# Side-chain swaps in a minibinder against a Streptomyces anti-sigma factor antagonist

The target is an anti-sigma factor antagonist from Streptomyces, or possibly one domain of it: MSADEFPFWLRTRSVGGTIIIELHGELDMLAHRELGPRVHALIGLAAADVVLDLRAVTFLDAGGIRLLLAVREHVAQRGGVLRLIRGTPRVSHILRIVRLDNSFTVLDTLPRALAEGPAVADDRRTPT

The starting design is an 82-residue minibinder: MKGASPAFRRRFERYKRRFEKAGYRVVAEEYDLHPKIKAALHLVKEGEPKPLTLYFILFEDGEPIVEDDDTKPEDREAFLNA

Co-folded model of the target and the binder:
């Protein structure tokens, strides 16, 4: 990993059969191209449901929308259930504009059972 | 980019720089294509047979919504009408 900080990254953890993927930063066209393979690999390892946590997303455009749709399709292909943790008002508004606010199961908060499990499977790192 | 805020202009330049770092080359820039489409970037990357065009659409908060040639027409229309 280079010493430079990326404007987008992800962090993952598992609780029971659910994989929680926290998306961070600016989900733009480049994020879609660079994070996509990592997210799909994580989904490929999951035996159950996926949660995408959008609370740390600071910018979303068509690229970010494509990432979300690709994840939904992949989870559906594996027979799982995808849930989103609601992000900022801007993120929610963009999803409504493209008529995707009803295309996802959206939660206002992360359920407590998923927040406190044995989820420290990945290391979050910021280069120093 | 007539009517674009400083924040919009900074996002545009930032997008361009980030794609260049990712190995794309900007082969053309267009401006003021539509009252809401303030700019377009035409990009190529060695090893990718299809050029990439990014459109920067003015959004209500002064920052862009960015789309490309693969954006569905209904989504593009929704962004332009927001």
């Amino acid at each position: 990993m280079s010493a430079d900080e990326f404007p987008f990254w992800l962090r993952t953890r598992s609780v029971g059969g659910t994989i929680i993927i926290e998306l961070h930063g600016e989900l733009d066209m480049l994020a879609h191209r660079e994070l996509g393979p990592r997210v799909h690999a994580l989904i490929g390892l999951a035996a159950a449901d996926v949660v995408l946590d959008l609370r740390a997303v600071t910018f979303l455009d068509a690229g970010g929308i494509r990432l979300l749709l690709a994840v939904r399709e992949h989870v559906a292909q594996r027979g799982g259930v995808l849930r989103l943790i609601r992000g900022t008002p801007r993120v929610s508004h963009i999803l409504r504009i493209v008529r995707l606010d009803n295309s996802f199961t959206v939660l206002d908060t992360l359920p407590r059972a998923l927040a406190e499990g044995p989820a420290v499977a990945d290391d979050r790192r910021t280069p120093t | 980019m007539k009517g674009a805020s400083p924040a919009f202009r900074r996002r545009f330049e930032r997008y361009k720089r980030r794609f260049e770092k990712a190995g794309y080359r900007v082969v053309a820039e267009e401006y003021d294509l539509h009252p809401k489409i303030k700019a377009a970037l035409h990009l190529v990357k060695e090893g990718e047979p299809k050029p990439l065009t990014l459109y920067f659409i003015l959004f209500e908060d002064g920052e862009p919504i960015v789309e490309d040639d693969d954006t569905k027409p209904e989504d593009r229309e929704a962004f332009l009408n927001a």

The site includes an acidic stretch, target E26 and D28, beside the nonpolar M29 and L30. Target I65, I94, I97 and V98 offer a hydrophobic surface, while R33, R66 and R90 add positive charge. The binder lays its first helix along the acidic stretch, joins its fourth strand to target A62 through a backbone hydrogen bond, and brings its second helix to the hydrophobic surface.

All structures and binding outcomes here are computed predictions, and none has been measured. Each trial makes one swap in the template, meaning the best binder so far, and is judged against it.

## L to E at position 52

The predicted outcome of L to E at position 52 is a large loss of binding. Binder L52, on the third strand, only grazes target R33, yet with glutamate the complex cannot be modelled reliably. So slight a contact does not explain the loss, though the leucine may help hold the binder's fold together. L52 stays.

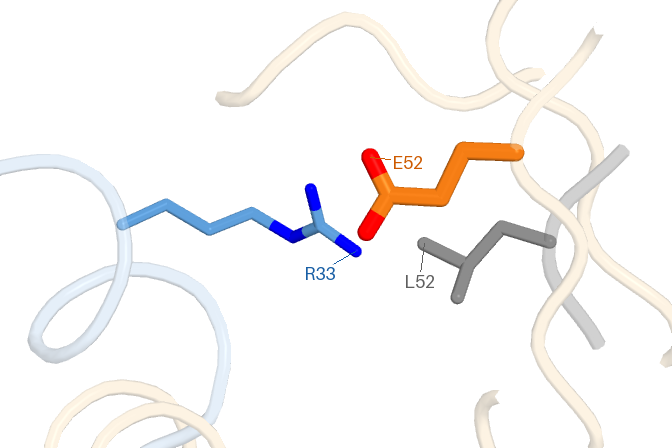
L to E at position 52, overlaid on the template's pose, with the old side chain gray, the new one orange and target R33 blue. The close-ups each come from a single predicted structure, whose polar contacts are dashed; the description keeps to bonds found in a majority of the models.

## D to W at position 75

Carrying D to W at position 75, the binder is expected to attach far more firmly. On the second helix, the aspartate touches only target V98, whereas tryptophan reaches I65, R66, L69, V98 and L100. A broad aromatic ring probably suits this largely hydrophobic patch much better than a short carboxylate that is costly to bury. This variant becomes the template.

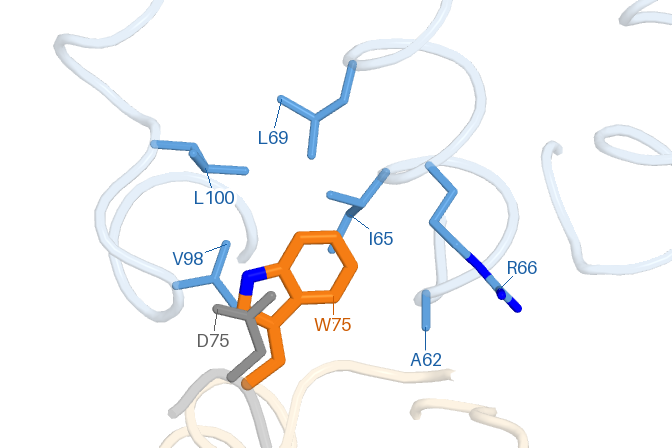
D to W at position 75, with target A62, I65, R66, L69, V98 and L100.

## A to W at position 78

For A to W at position 78, the prediction is essentially unchanged affinity. Also on the second helix, the alanine rests against target I97, and tryptophan adds V98 and R99. The wider contact brings no evident benefit, so A78 remains.

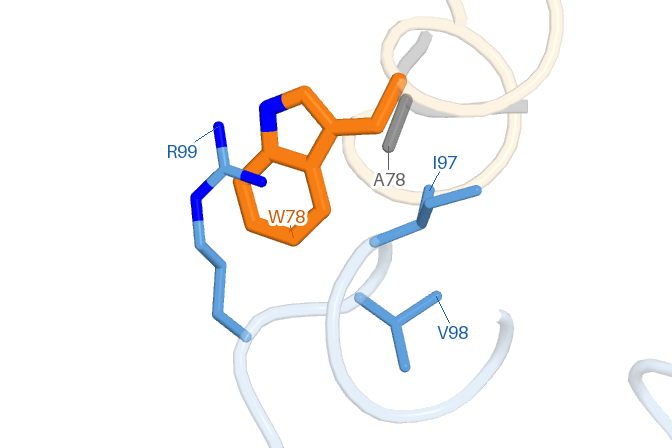
A to W at position 78, with target I97, V98 and R99.

## R to L at position 18

With R to L at position 18, the binder is predicted to bind much as before. This first-helix position gives up salt bridges to target E26 and D28 but still meets P7. Binder R14 and K21 gain contacts with target P7 and P127, respectively. These may compensate, or the bridges may contribute little. The template keeps R18.

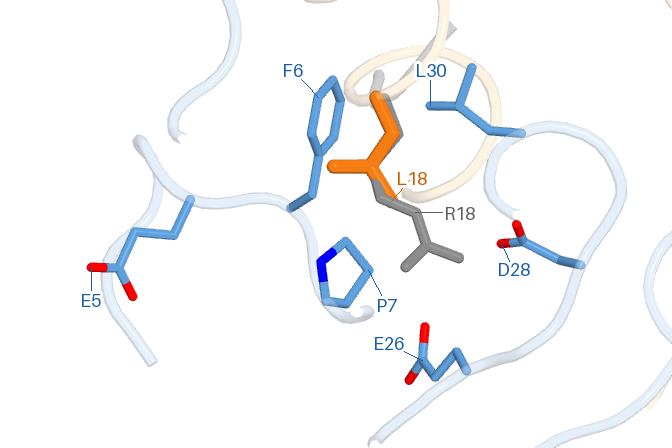
R to L at position 18, with target residues including P7, E26 and D28.

## W to L at position 75

Given W to L at position 75, modelled binding drops. Leucine retains target I65 and V98 but no longer reaches R66, L69 or L100, and a few new contacts elsewhere do not make up the difference. Coverage of the patch seems to matter as well as hydrophobicity. W75 stays.

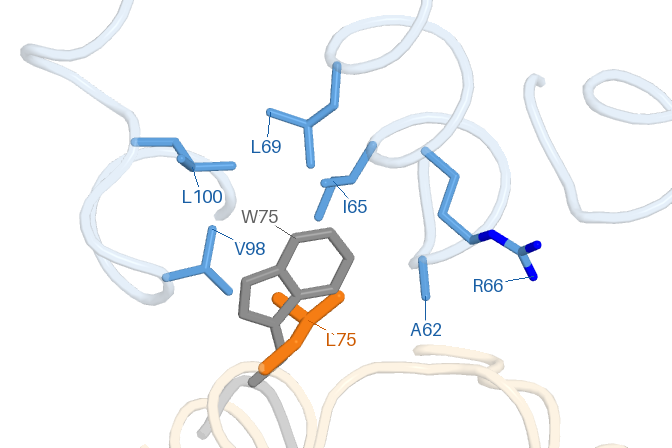
W to L at position 75, with target A62, I65, R66, L69, V98 and L100.

## W to P at position 75

Introduced into the template, W to P at position 75 produces a large predicted loss of binding. Of the tryptophan's broad contact, only a faint touch on target R66 remains. Proline leaves the patch uncovered and may also disturb the second helix. The swap is dropped.

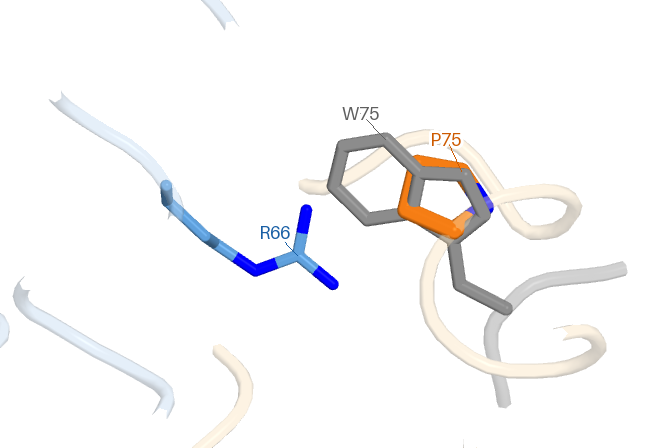
W to P at position 75 near target R66, with the template overlaid on the variant's pose.

## Y to V at position 15

The computed outcome of Y to V at position 15 is a loss of binding. From the first helix, the tyrosine lies against target D28 and M29 and forms hydrogen bonds to target D61 and the M29 backbone. Valine makes no lasting contact, presumably because it is short and has no polar tip. Y15 is retained.

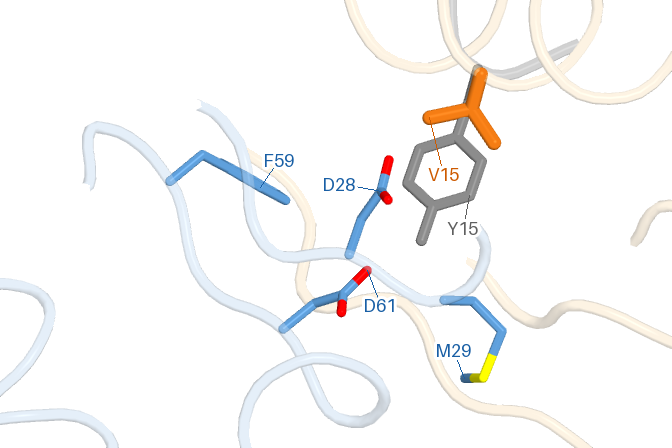
Y to V at position 15, with target D28, M29, F59 and D61.

## Y to F at position 15

Carrying Y to F at position 15, the binder is expected to attach far less firmly. Phenylalanine keeps the ring and removes only the hydroxyl, yet no dependable bound arrangement emerges. Together with the valine result, this suggests that the tyrosine's hydrogen bonding matters, although the contacts do not show why phenylalanine fares worse than valine. Y15 stays.

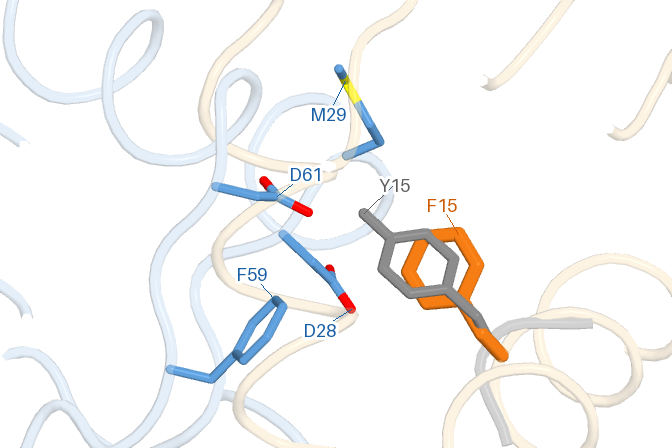
Y to F at position 15, overlaid on the template's pose, with target D28, M29, F59 and D61.

## E to D at position 60

For E to D at position 60, no real change in affinity is predicted. Either acid in this binder loop forms a hydrogen bond to target H93. The shorter one loses its packing there, and binder L54 loses contact with target M29, at no apparent cost. The template is unchanged.

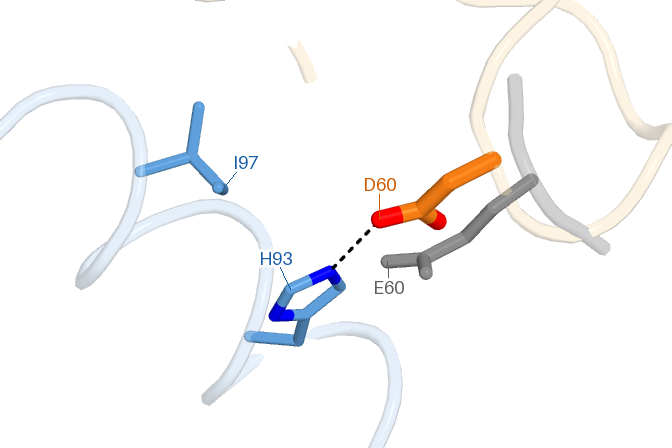
E to D at position 60, with target H93 and I97.

## E to K at position 63

With E to K at position 63, the binder is predicted to bind less avidly. On the fourth strand, the glutamate brushes target F59 and R90, while lysine brushes only R90. These contacts are slight, but placing a positive charge near that arginine is a plausible penalty. E63 remains.

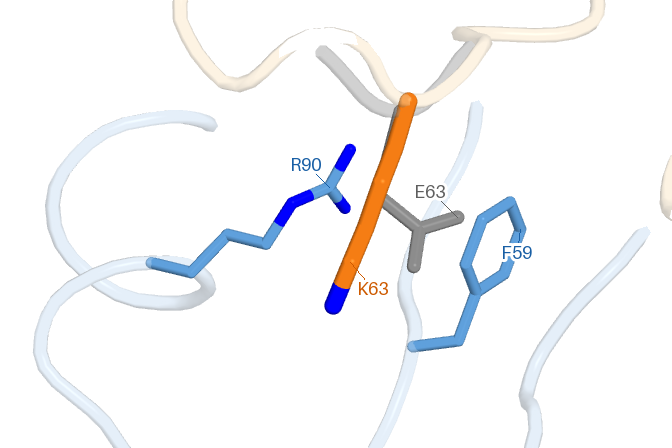
E to K at position 63, with target F59 and R90.

## E to Y at position 60

Given E to Y at position 60, modelled binding rises sharply. Tyrosine still lies against target H93 but lacks the glutamate's hydrogen bond. Binder R18, L52 and F59 gain contacts with target L30, M29 and R90, respectively. Meanwhile, target M29 loses its packing with binder L54 and D68 and its backbone hydrogen bond to binder Y15.

The gain could come from the ring, the removal of a charge or the wider rearrangement, and this trial alone cannot separate them. The variant becomes the template.

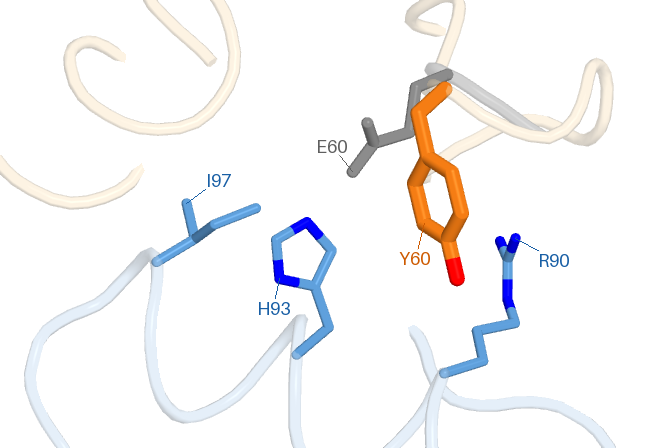
E to Y at position 60, with target R90, H93 and I97.

## K to E at position 45

Introduced into the template, K to E at position 45 produces a large predicted loss of binding. The lysine sits in a loop near target R33, so reversing its charge might seem to turn repulsion into attraction. Instead, the binder can no longer be placed with confidence. The contacts do not account for this, and K45 stays.

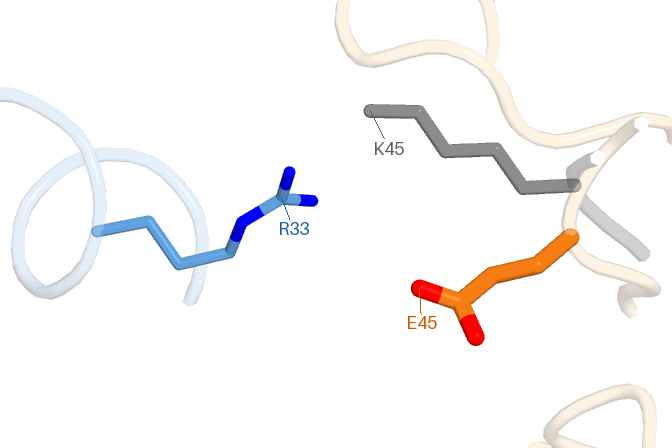
K to E at position 45, overlaid on the template's pose, with target R33.

## F to Y at position 19

The predicted outcome of F to Y at position 19 is a gain in binding. On the first helix, phenylalanine sits against target M29 and L30. Tyrosine keeps both and adds packing and a hydrogen bond with target D28, while binder R18 gains packing against target E26. The hydroxyl probably suits this spot because nonpolar surface meets an acid here. Y19 joins the template.

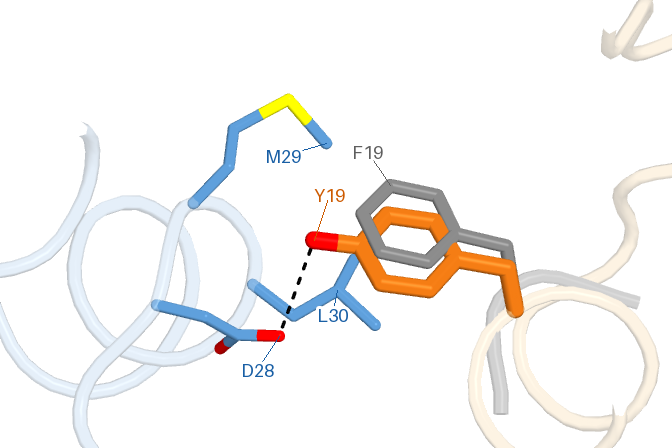
F to Y at position 19, with target D28, M29 and L30.

## E to D at position 67

Carrying E to D at position 67, the binder is expected to attach about as firmly as before. Both acids on the fourth strand only skim target A62, and a new contact between binder I65 and target I94 makes no evident difference. E67 is kept.

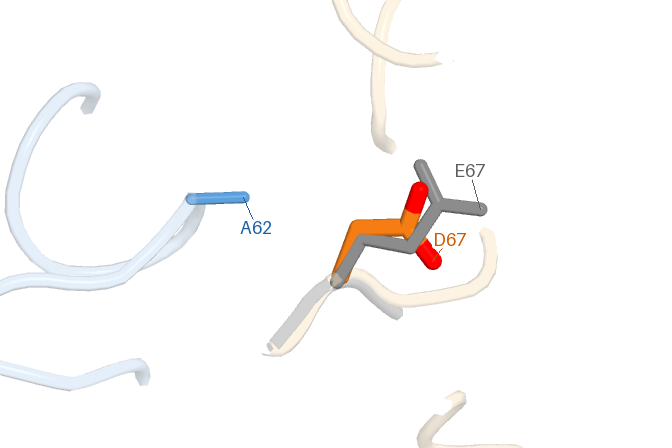
E to D at position 67, with target A62.

## T to L at position 71

For T to L at position 71, the prediction is a loss of affinity. In the current template this loop threonine rests against target A62, as does its replacement, and binder I65 again picks up target I94. The contacts leave the loss unexplained, though the loop may prefer a small polar residue. T71 stays.

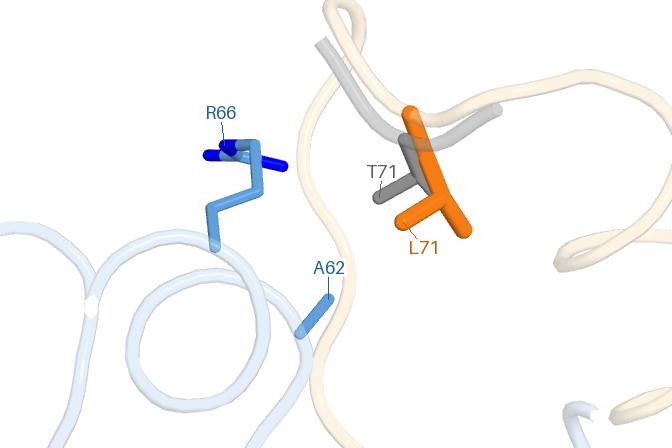
T to L at position 71, with target A62 and R66.

## Y to P at position 60

With Y to P at position 60, the binder is predicted to bind about as avidly as the template. Proline gives up the contact with target H93, while binder F59 loses target I94 and binder F79 loses target I97. Since tyrosine and proline fare alike, as do the two acids, the earlier gain probably owes more to removing negative charge than to adding an aromatic ring. The template keeps Y60.

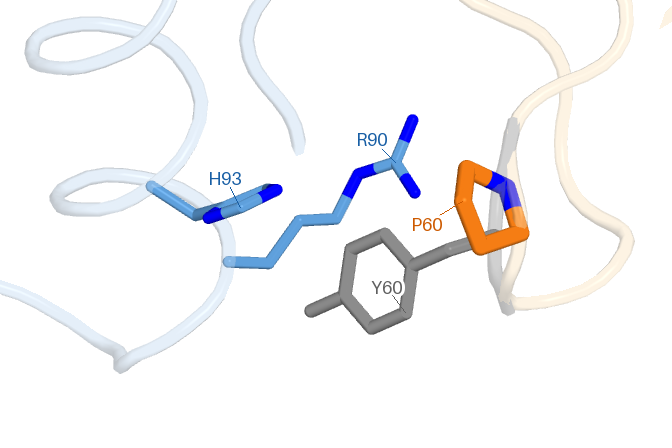
Y to P at position 60, with target R90 and H93.

## P to W at position 64

Given P to W at position 64, modelled binding drops. The backbone hydrogen bond from this fourth-strand position to target R90 survives. Binder I65 gains contact with target D61, but binder F59 loses target H93. Proline may hold a local shape that the bulky tryptophan disturbs, and P64 remains.

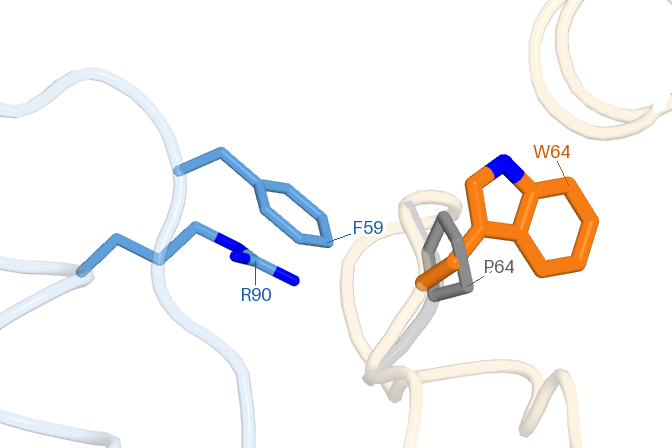
P to W at position 64, with target F59 and R90.

## The final design and what the target wants

The best design carries D to W at position 75, E to Y at position 60 and F to Y at position 19. It is predicted to bind far better than the starting design, and its interface is modelled with confidence.

Its sequence is: MKGASPAFRRRFERYKRRYEKAGYRVVAEEYDLHPKIKAALHLVKEGEPKPLTLYFILFYDGEPIVEDDDTKPEWREAFLNA

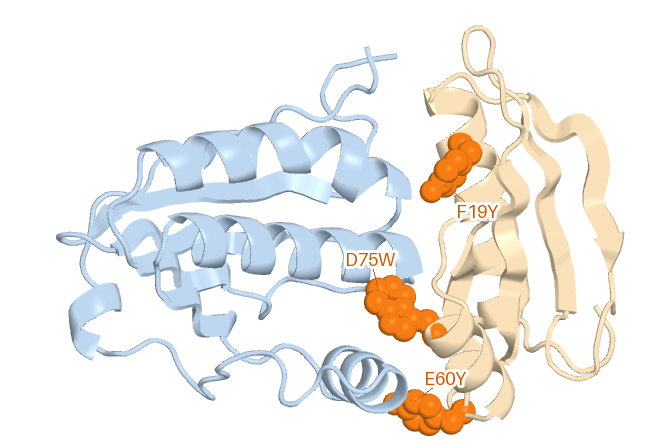
The final complex, with the target pale blue, the binder pale orange and the side chains that differ from the start as orange spheres.

The predictions favor a large aromatic at binder position 75, covering the patch around target I65, L69, V98 and L100. They favor tyrosines at positions 15 and 19, which pack against the target and form hydrogen bonds to its D61 and D28, respectively. Position 60 appears to prefer an uncharged residue, with tyrosine and proline serving about equally.

Other parts of the modelled interface were never varied. Binder R11 and R14 pair with target E26, binder D61 with target R90, and binder D68 with target R66. Binder F59 and F79 both meet target I97, and binder V66 supplies the backbone bond to target A62.

The predictions argue against shrinking W75, removing the hydroxyl of Y15, or placing lysine at position 63 near target R90. They also favor keeping binder K45, L52, P64 and T71 over the replacements tried, even though their contacts look modest or, for K45, unfavorable. Extra bulk brings no predicted benefit at position 78 and a predicted cost at positions 64 and 71.